Target, fluoroacetyl-CoA thioesterase from Pseudomonadota: MTSDLKPGRRHLQTLRVDDTLTVPAMTPAFAGFGDMPPVFATAFMVGFIEWACIEALRPFLGSHERTVGTHVDVSHVAATPVGMTVTADVELVAVEGRKLRFKVSCRDETGPIGEGFHERAVIDHDKFMARVLAKSGQAGPSPQ

Starting minibinder, 63 residues: GIRIRQTFEDGDVTAYVRNLDTGSTFEETRFVADDPDDRAAAADVVEVVPLDGLKIVVLPPFV

Every gain, loss or tie described here, like every structure, was computed rather than measured.

## Mutant 1

The pair p.Glu47Asn + p.Phe62Ala performed about as well in silico as the starting design, which remained the incumbent, the best design so far. The starting binder could not be placed reliably on the target. In the mutant, Asn47 in strand 4 lay against target Phe30, while loop residue Ala62 touched target Glu50 and hydrogen-bonded through its backbone to target Glu50, Gly69 and Arg120. These contacts brought no predicted advantage.

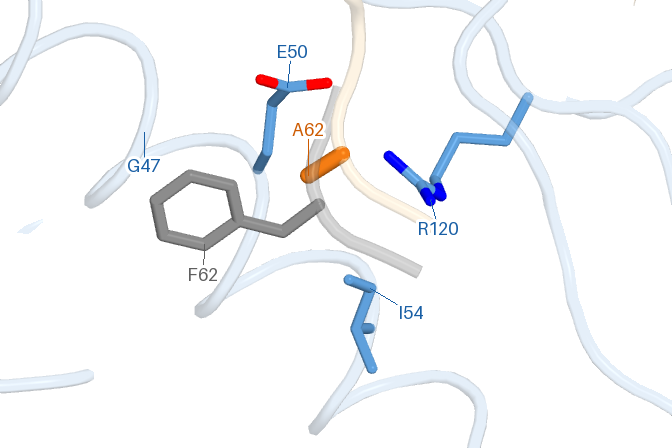
Binder change p.Phe62Ala, with the old side chain in gray, the new in orange, and target Gly47, Glu50, Ile54 and Arg120 in blue. In every panel, a dashed line is a polar contact in that particular model; only those that persist from model to model count as bonds in the text.

## Mutant 2

With p.Phe8Pro in strand 1, the binder underperformed the incumbent in silico. Neither design had a dependable placement, so contacts cannot explain this. Proline lacks a backbone amide hydrogen and generally fits poorly in strands, which may have mattered.

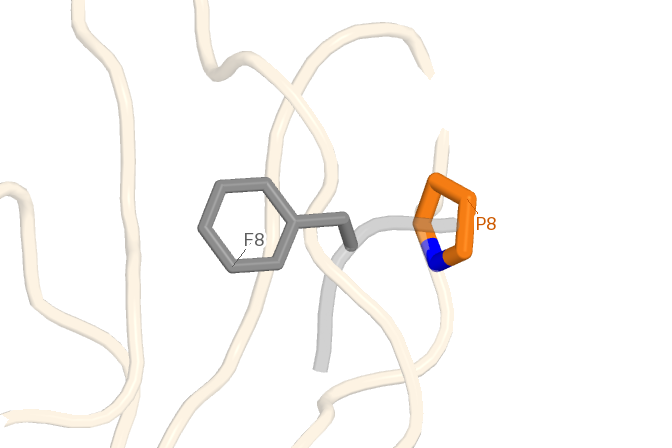
Binder change p.Phe8Pro, with the old binder laid onto the new pose and no target residue near enough to draw.

## Mutant 3

The combination p.Arg3Thr + p.Pro61Asn was expected to reduce affinity. It took a positive charge from binder strand 1 and a rigid residue from the C-terminal loop. The binding mode was uncertain before and after, leaving the cause unknown.

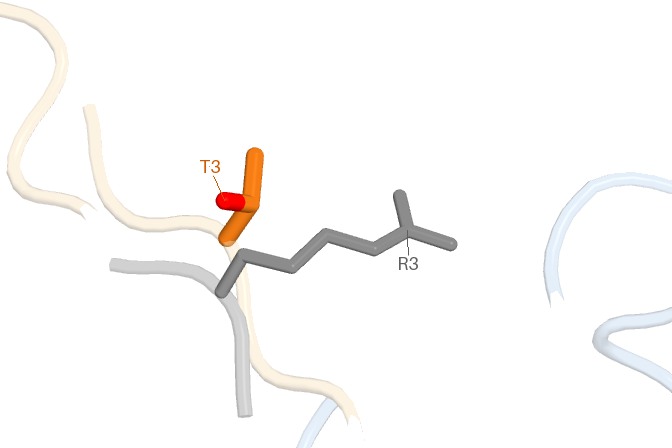
Binder change p.Arg3Thr, with the old binder superposed on the new pose and no target residue within drawing range.

## Mutant 4

Carrying p.Gln6Arg + p.Ala43Leu, this mutant far outperformed the starting design in silico and became the incumbent. The binder now took a well-defined position. Its Arg6, in strand 1, paired backbone to backbone with target Val72, and its Leu43, in the helix, rested against target Phe128.

Leucine reaches further than alanine and offers an aromatic ring more nonpolar surface, so it may have anchored the helix. The arginine's role was less obvious, since glutamine has the same backbone groups. Neither change was tested alone, and both were carried forward.

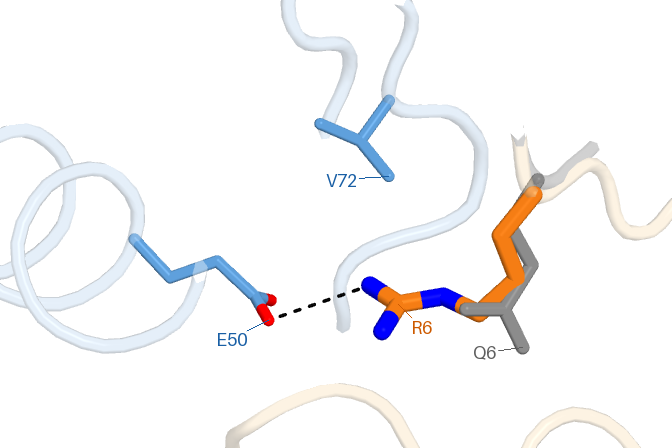
Binder change p.Gln6Arg, shown with target Glu50 and Val72.

## Mutant 5

The charge reversal p.Lys55Glu was expected to reduce affinity sharply. In the incumbent, Lys55 of strand 5 lay against target Phe33 and Met36, whereas the mutant had no reliable placement. Lysine has a long hydrocarbon stem that can cover nonpolar neighbours, and the shorter glutamate probably brought its charge too close to them.

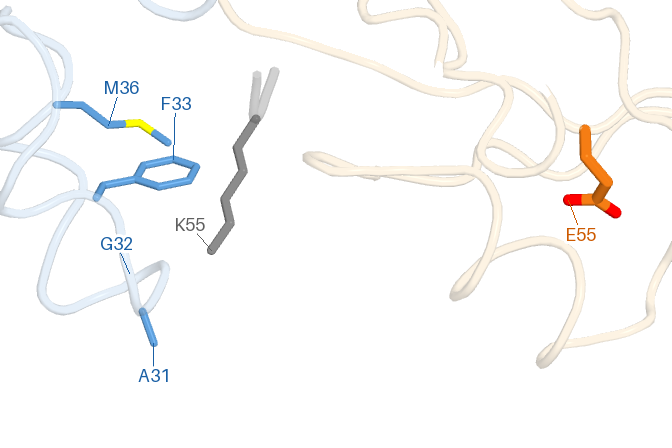
Binder change p.Lys55Glu, overlaid on the incumbent's pose beside target Ala31, Gly32, Phe33 and Met36.

## Mutant 6

Together, p.Phe31Tyr + p.Arg39Leu underperformed the incumbent by a wide margin in silico. Binder Phe31, in strand 3, had made no consistent target contact, while Arg39, in the helix, had leaned on target Val68 and Ala121. The mutant's binding mode was unresolved. Location made position 39 the likelier cause, though this pair alone could not establish that.

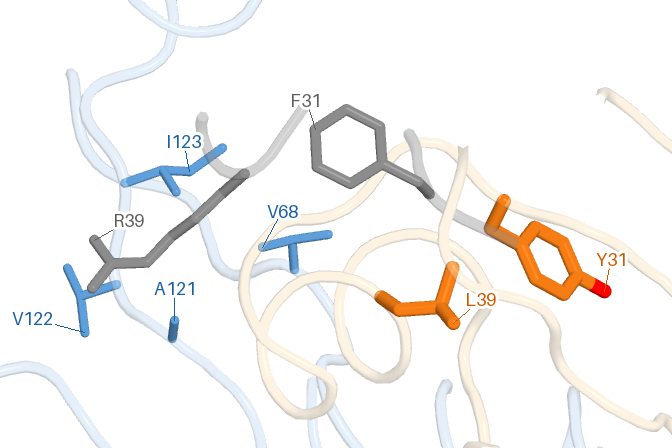
Binder changes p.Phe31Tyr + p.Arg39Leu, overlaid on the incumbent's pose with target Val68, Ala121, Val122 and Ile123.

## Mutant 7

On its own, p.Arg39Leu was expected to reduce affinity greatly. The binder again lacked a defined position, so this change was enough without p.Phe31Tyr. Although target Val68 and Ala121 are nonpolar, a more hydrophobic partner did not help. Arginine's long, flexible chain may have reached them in a way that branched leucine could not.

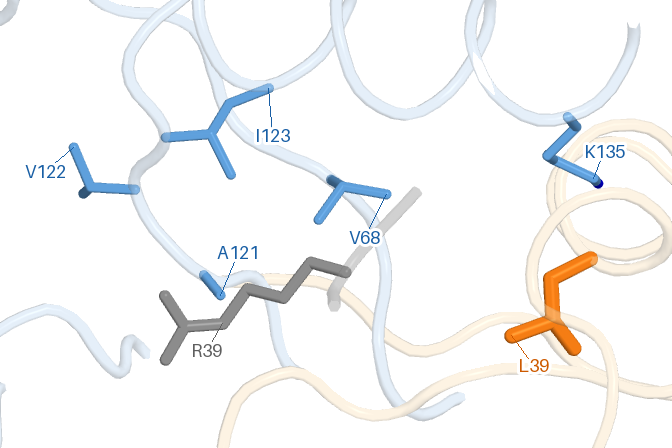
Binder change p.Arg39Leu, superposed on the incumbent's pose near target Val68, Ala121, Ile123 and Lys135.

## Mutant 8

In silico, p.Phe8Thr + p.Lys55Tyr heavily underperformed the incumbent. The backbone of binder Phe8 had bonded to that of target Thr70, and binder Lys55 had covered target Phe33 and Met36. No trustworthy complex emerged for the mutant. Threonine usually suits strands, so the rigid tyrosine ring may have been the poorer fit, but the effects were not separated.

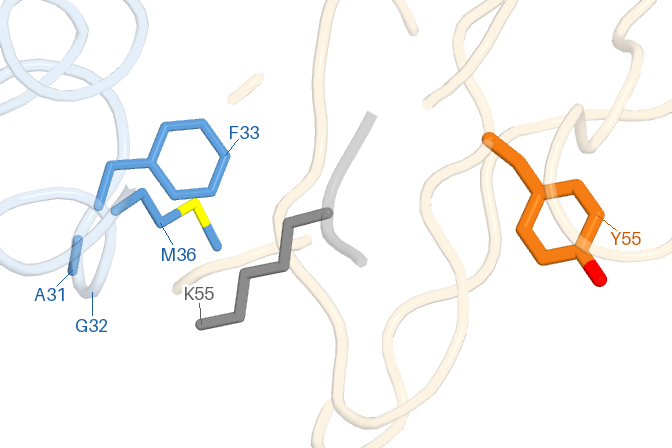
Binder change p.Lys55Tyr, laid onto the incumbent's pose with target Ala31, Gly32, Phe33 and Met36.

## Mutant 9

Combining p.Arg39Leu + p.Lys55Glu was expected to reduce affinity substantially. The binder's contacts with target Val68 and Ala121, and with target Phe33 and Met36, gave way to an uncertain placement. Each change had been damaging alone, and neither compensated for the other.

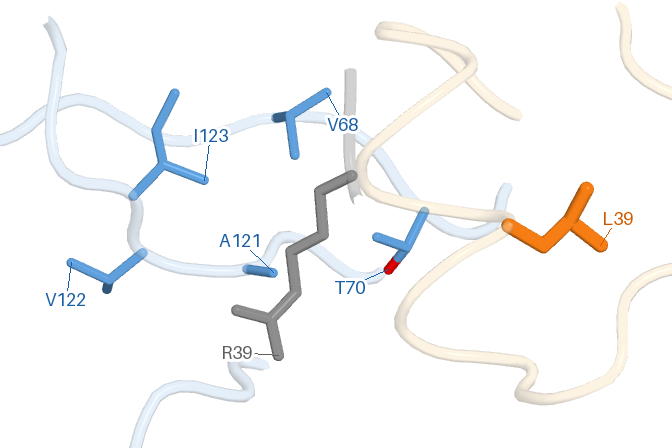
Binder change p.Arg39Leu, overlaid on the incumbent's pose among target Val68, Thr70, Ala121 and Ile123.

## Mutant 10

The mutant p.Arg3Glu + p.Leu59Tyr underperformed severely in silico. Binder Arg3 had formed a salt bridge with target Asp73, hydrogen-bonded to its backbone and touched target Val74. Binder Leu59, in a loop, had nestled against target Phe30 and Ala43. The mutant could not be positioned with confidence. Glutamate would be likely to repel the aspartate, and tyrosine might crowd the nonpolar patch, so either could have contributed.

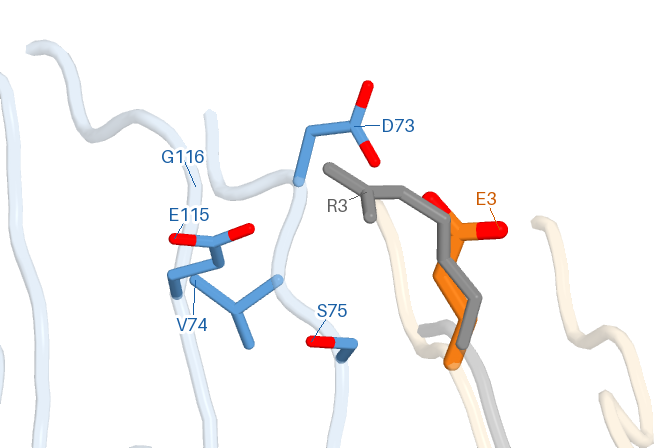
Binder change p.Arg3Glu, superposed on the incumbent's pose with target Asp73, Val74, Ser75 and Glu115.

## Mutant 11

The loop changes p.Leu20Phe + p.Phe62Tyr were expected to reduce affinity markedly. Binder Leu20 had only grazed target Ser75 and Val77. Binder Phe62 was more engaged, lying against target Gly47 and Glu50 while its backbone bonded to target Glu50, Gly69 and Arg120. The mutant had no settled binding mode. A ring fitted against a helix may have lacked room for an added hydroxyl, although an effect of position 20 was not excluded.

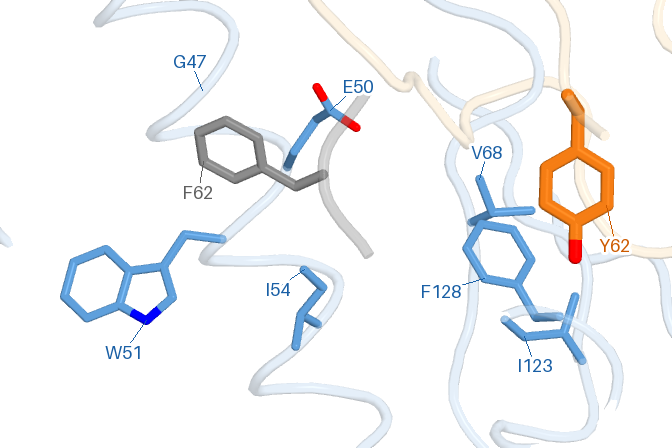
Binder change p.Phe62Tyr, laid onto the incumbent's pose with target residues including Gly47, Glu50, Trp51 and Ile54.

## Mutant 12

With p.Val57Leu + p.Pro61Tyr, the design greatly underperformed in silico. Binder Val57, in strand 5, had sat among target Met26, Phe30, Phe33 and Ala43, and binder Pro61 had rested on target Gly69. The new complex was too uncertain to interpret. Leucine may have overfilled the hydrophobic site, or losing proline may have loosened the binder loop carrying Phe62.

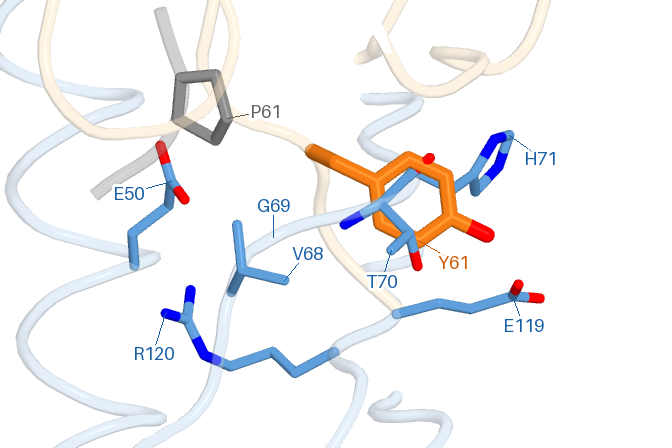
Binder change p.Pro61Tyr, overlaid on the incumbent's pose near target Glu50, Val68, Gly69, Thr70 and Arg120.

## Mutant 13

The single change p.Asp38Tyr was expected to reduce affinity steeply. Binder Asp38, in the loop before the helix, had lain against target Arg131 and formed a salt bridge with it. The mutant lacked a reliable placement, plausibly because bulky, neutral tyrosine could not replace that charge pairing.

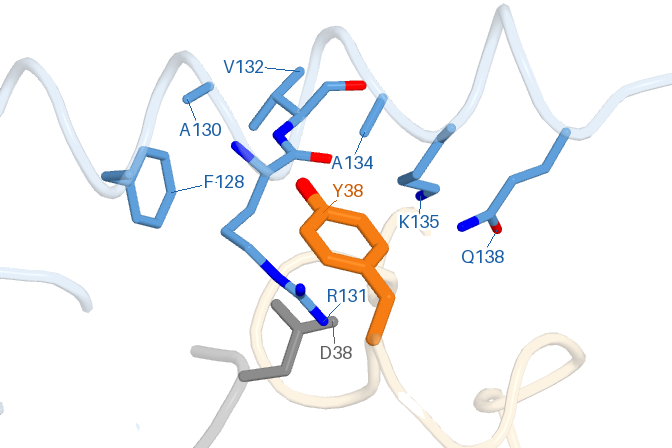
Binder change p.Asp38Tyr, superposed on the incumbent's pose beside target Phe128, Arg131, Val132 and Lys135.

## Mutant 14

Trimmed by p.Ile2Ala, the binder far underperformed the incumbent in silico. Its Ile2 had touched target Thr42 and paired with the backbone of target His76, but the mutant's position was undefined. Alanine can make the same backbone bond, which suggests that isoleucine's bulk, or its preference for strands, helped hold this end of strand 1.

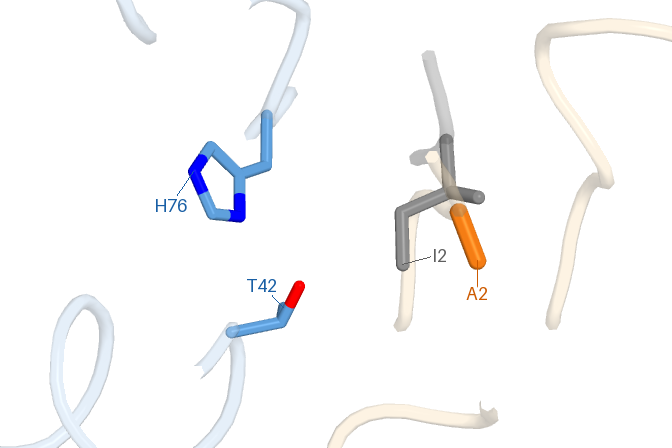
Binder change p.Ile2Ala, laid onto the incumbent's pose with target Thr42 and His76.

## Mutant 15

For p.Arg5Leu, the expectation was a large reduction in affinity. Binder Arg5, in strand 1, had stretched across target His71 and Asp73, and no dependable complex was obtained without it. These polar neighbours probably suited a long, positive side chain better than a purely hydrophobic one.

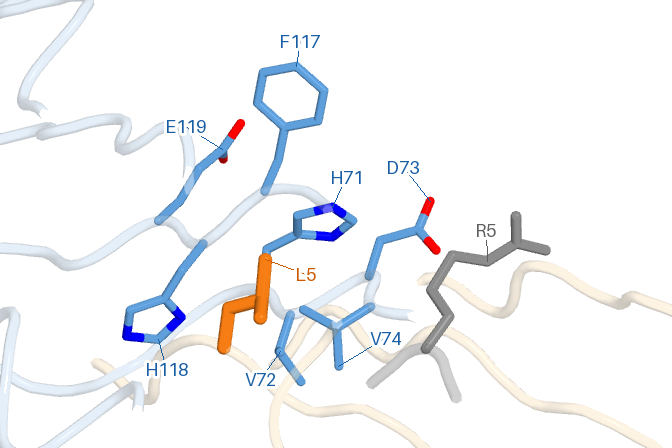
Binder change p.Arg5Leu, overlaid on the incumbent's pose near target His71, Asp73, Phe117 and Glu119.

## Mutant 16

The pair p.Arg6Ile + p.Val57Pro underperformed badly in silico. Binder Ile6 kept the backbone bond to target Val72. Binder Pro57 still touched target Met26 and Phe33 but, unlike valine, missed Phe30 and Ala43. The binder's helix also lost contacts: Arg39 with target Ala121, Ala40 with target Arg131, and Leu43 with target Phe128. Proline may have distorted strand 5 and shifted the binder, though losing the arginine could also have mattered.

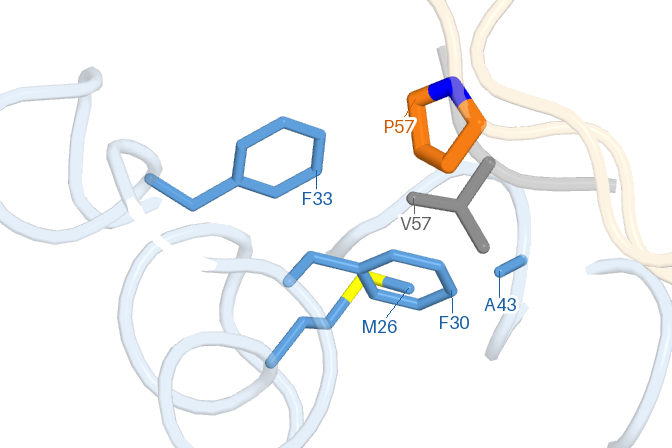
Binder change p.Val57Pro, shown with target Met26, Phe30, Phe33 and Ala43.

## Mutant 17

The strand 4 change p.Glu47Phe was expected to enhance affinity greatly, and this mutant became the incumbent. Neither the old nor the new residue made a consistent contact with the target. Elsewhere, binder Lys55 gained a hydrogen bond to the backbone of target Ala31, while binder Ala40 lost contact with target Arg131.

These shifts do not readily explain so large a gain. Phenylalanine favors strands more than glutamate does, and may have steadied the binder's sheet. Asparagine, which also removed the charge, had brought no gain in mutant 1, although it came with another change and in a different background.

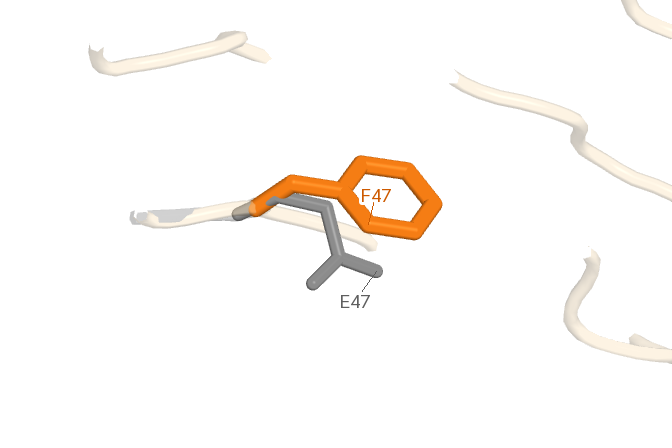
Binder change p.Glu47Phe, with no target residue close enough to draw.

## Mutant 18

Against the new incumbent, p.Arg6Val + p.Val48Phe strongly underperformed in silico. In that incumbent, binder Arg6 formed a salt bridge with target Glu50 and both touched and backbone-paired with target Val72. Valine kept only the backbone bond. Binder position 48, in strand 4, met target Phe30 with either side chain.

Elsewhere, binder Arg3, Ala41 and Leu43 gained contacts with target Asp73, Lys135 and Val132, respectively, while binder Arg39, Lys55 and Val57 lost theirs with target Ala121, Ala31 and Ala43. The missing salt bridge is a plausible cause, but the larger ring may also have displaced the binder.

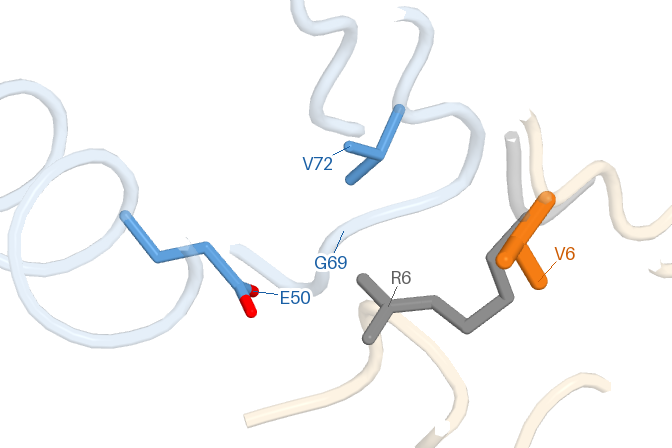
Binder change p.Arg6Val, shown with target Glu50, Gly69 and Val72.

## Mutant 19

Introducing p.Arg3Asp + p.Leu43Ala was expected to reduce affinity drastically. Binder Arg3 had held target Asp73 by a salt bridge and a hydrogen bond while lying along target Val74 and Ser75, and binder Leu43 had met target Phe128. The mutant could not be placed reliably. Charge repulsion, as suspected in mutant 10, and lost nonpolar packing were both reasonable explanations.

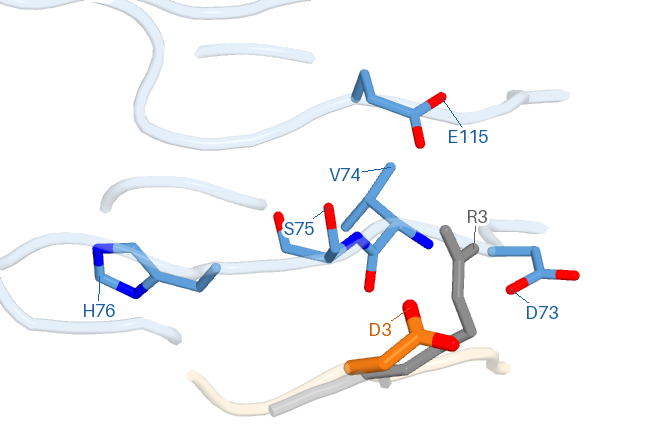
Binder change p.Arg3Asp, superposed on the incumbent's pose with target Asp73, Val74, Ser75, His76 and Glu115.

## The final design

The best design overall was mutant 17, which carried p.Gln6Arg + p.Ala43Leu + p.Glu47Phe. It far outperformed the starting design in silico and had a confidently predicted interface.

Final sequence: GIRIRRTFEDGDVTAYVRNLDTGSTFEETRFVADDPDDRAAALDVVFVVPLDGLKIVVLPPFV

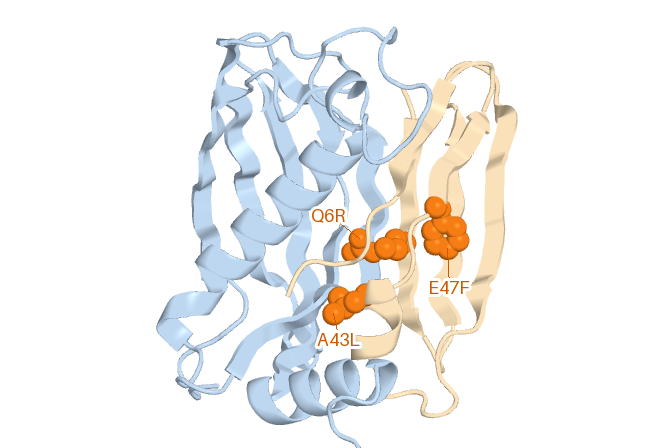
The whole final complex, with the target in pale blue, the binder in pale orange and the side chains that differ from the start as orange spheres.

## What the target wants from a binder

The predictions favored a binder strand paired along the target's own, with the backbones of binder Ile2, Ile4, Arg6 and Phe8 bonded to target His76, Val74, Val72 and Thr70. Side chains appeared to matter too: a bulky nonpolar residue at binder position 2 against target Thr42, arginines at 3 and 5 facing target Asp73, and arginine at 6 reaching target Glu50.

Around the binder's helix, the favored design paired acidic Asp35 and Asp38 with target Arg131, and Asp44 with target Lys135. It laid the long chain of Arg39 over target Val68 and Ala121, and nonpolar Leu43 against target Phe128.

The target's hydrophobic patch around Phe30 and Phe33 was best served in the models by aliphatic binder residues, namely Val46, Val48, Val57 and Leu59, together with Lys55. Binder Pro61 and Phe62 fitted beside target Gly69, with the phenyl ring by target Gly47 and Glu50. Phenylalanine was also favored at binder position 47, despite having no steady target contact.

The clearest changes to avoid, each tested alone, were alanine at binder position 2, leucine at 5 or 39, tyrosine at 38 and glutamate at 55. Proline in a strand also fared poorly. On the weaker evidence of paired changes, the predictions disfavored acids at 3, branched nonpolar residues at 6, alanine at 43, and larger side chains at 48, 57, 59, 61 or 62.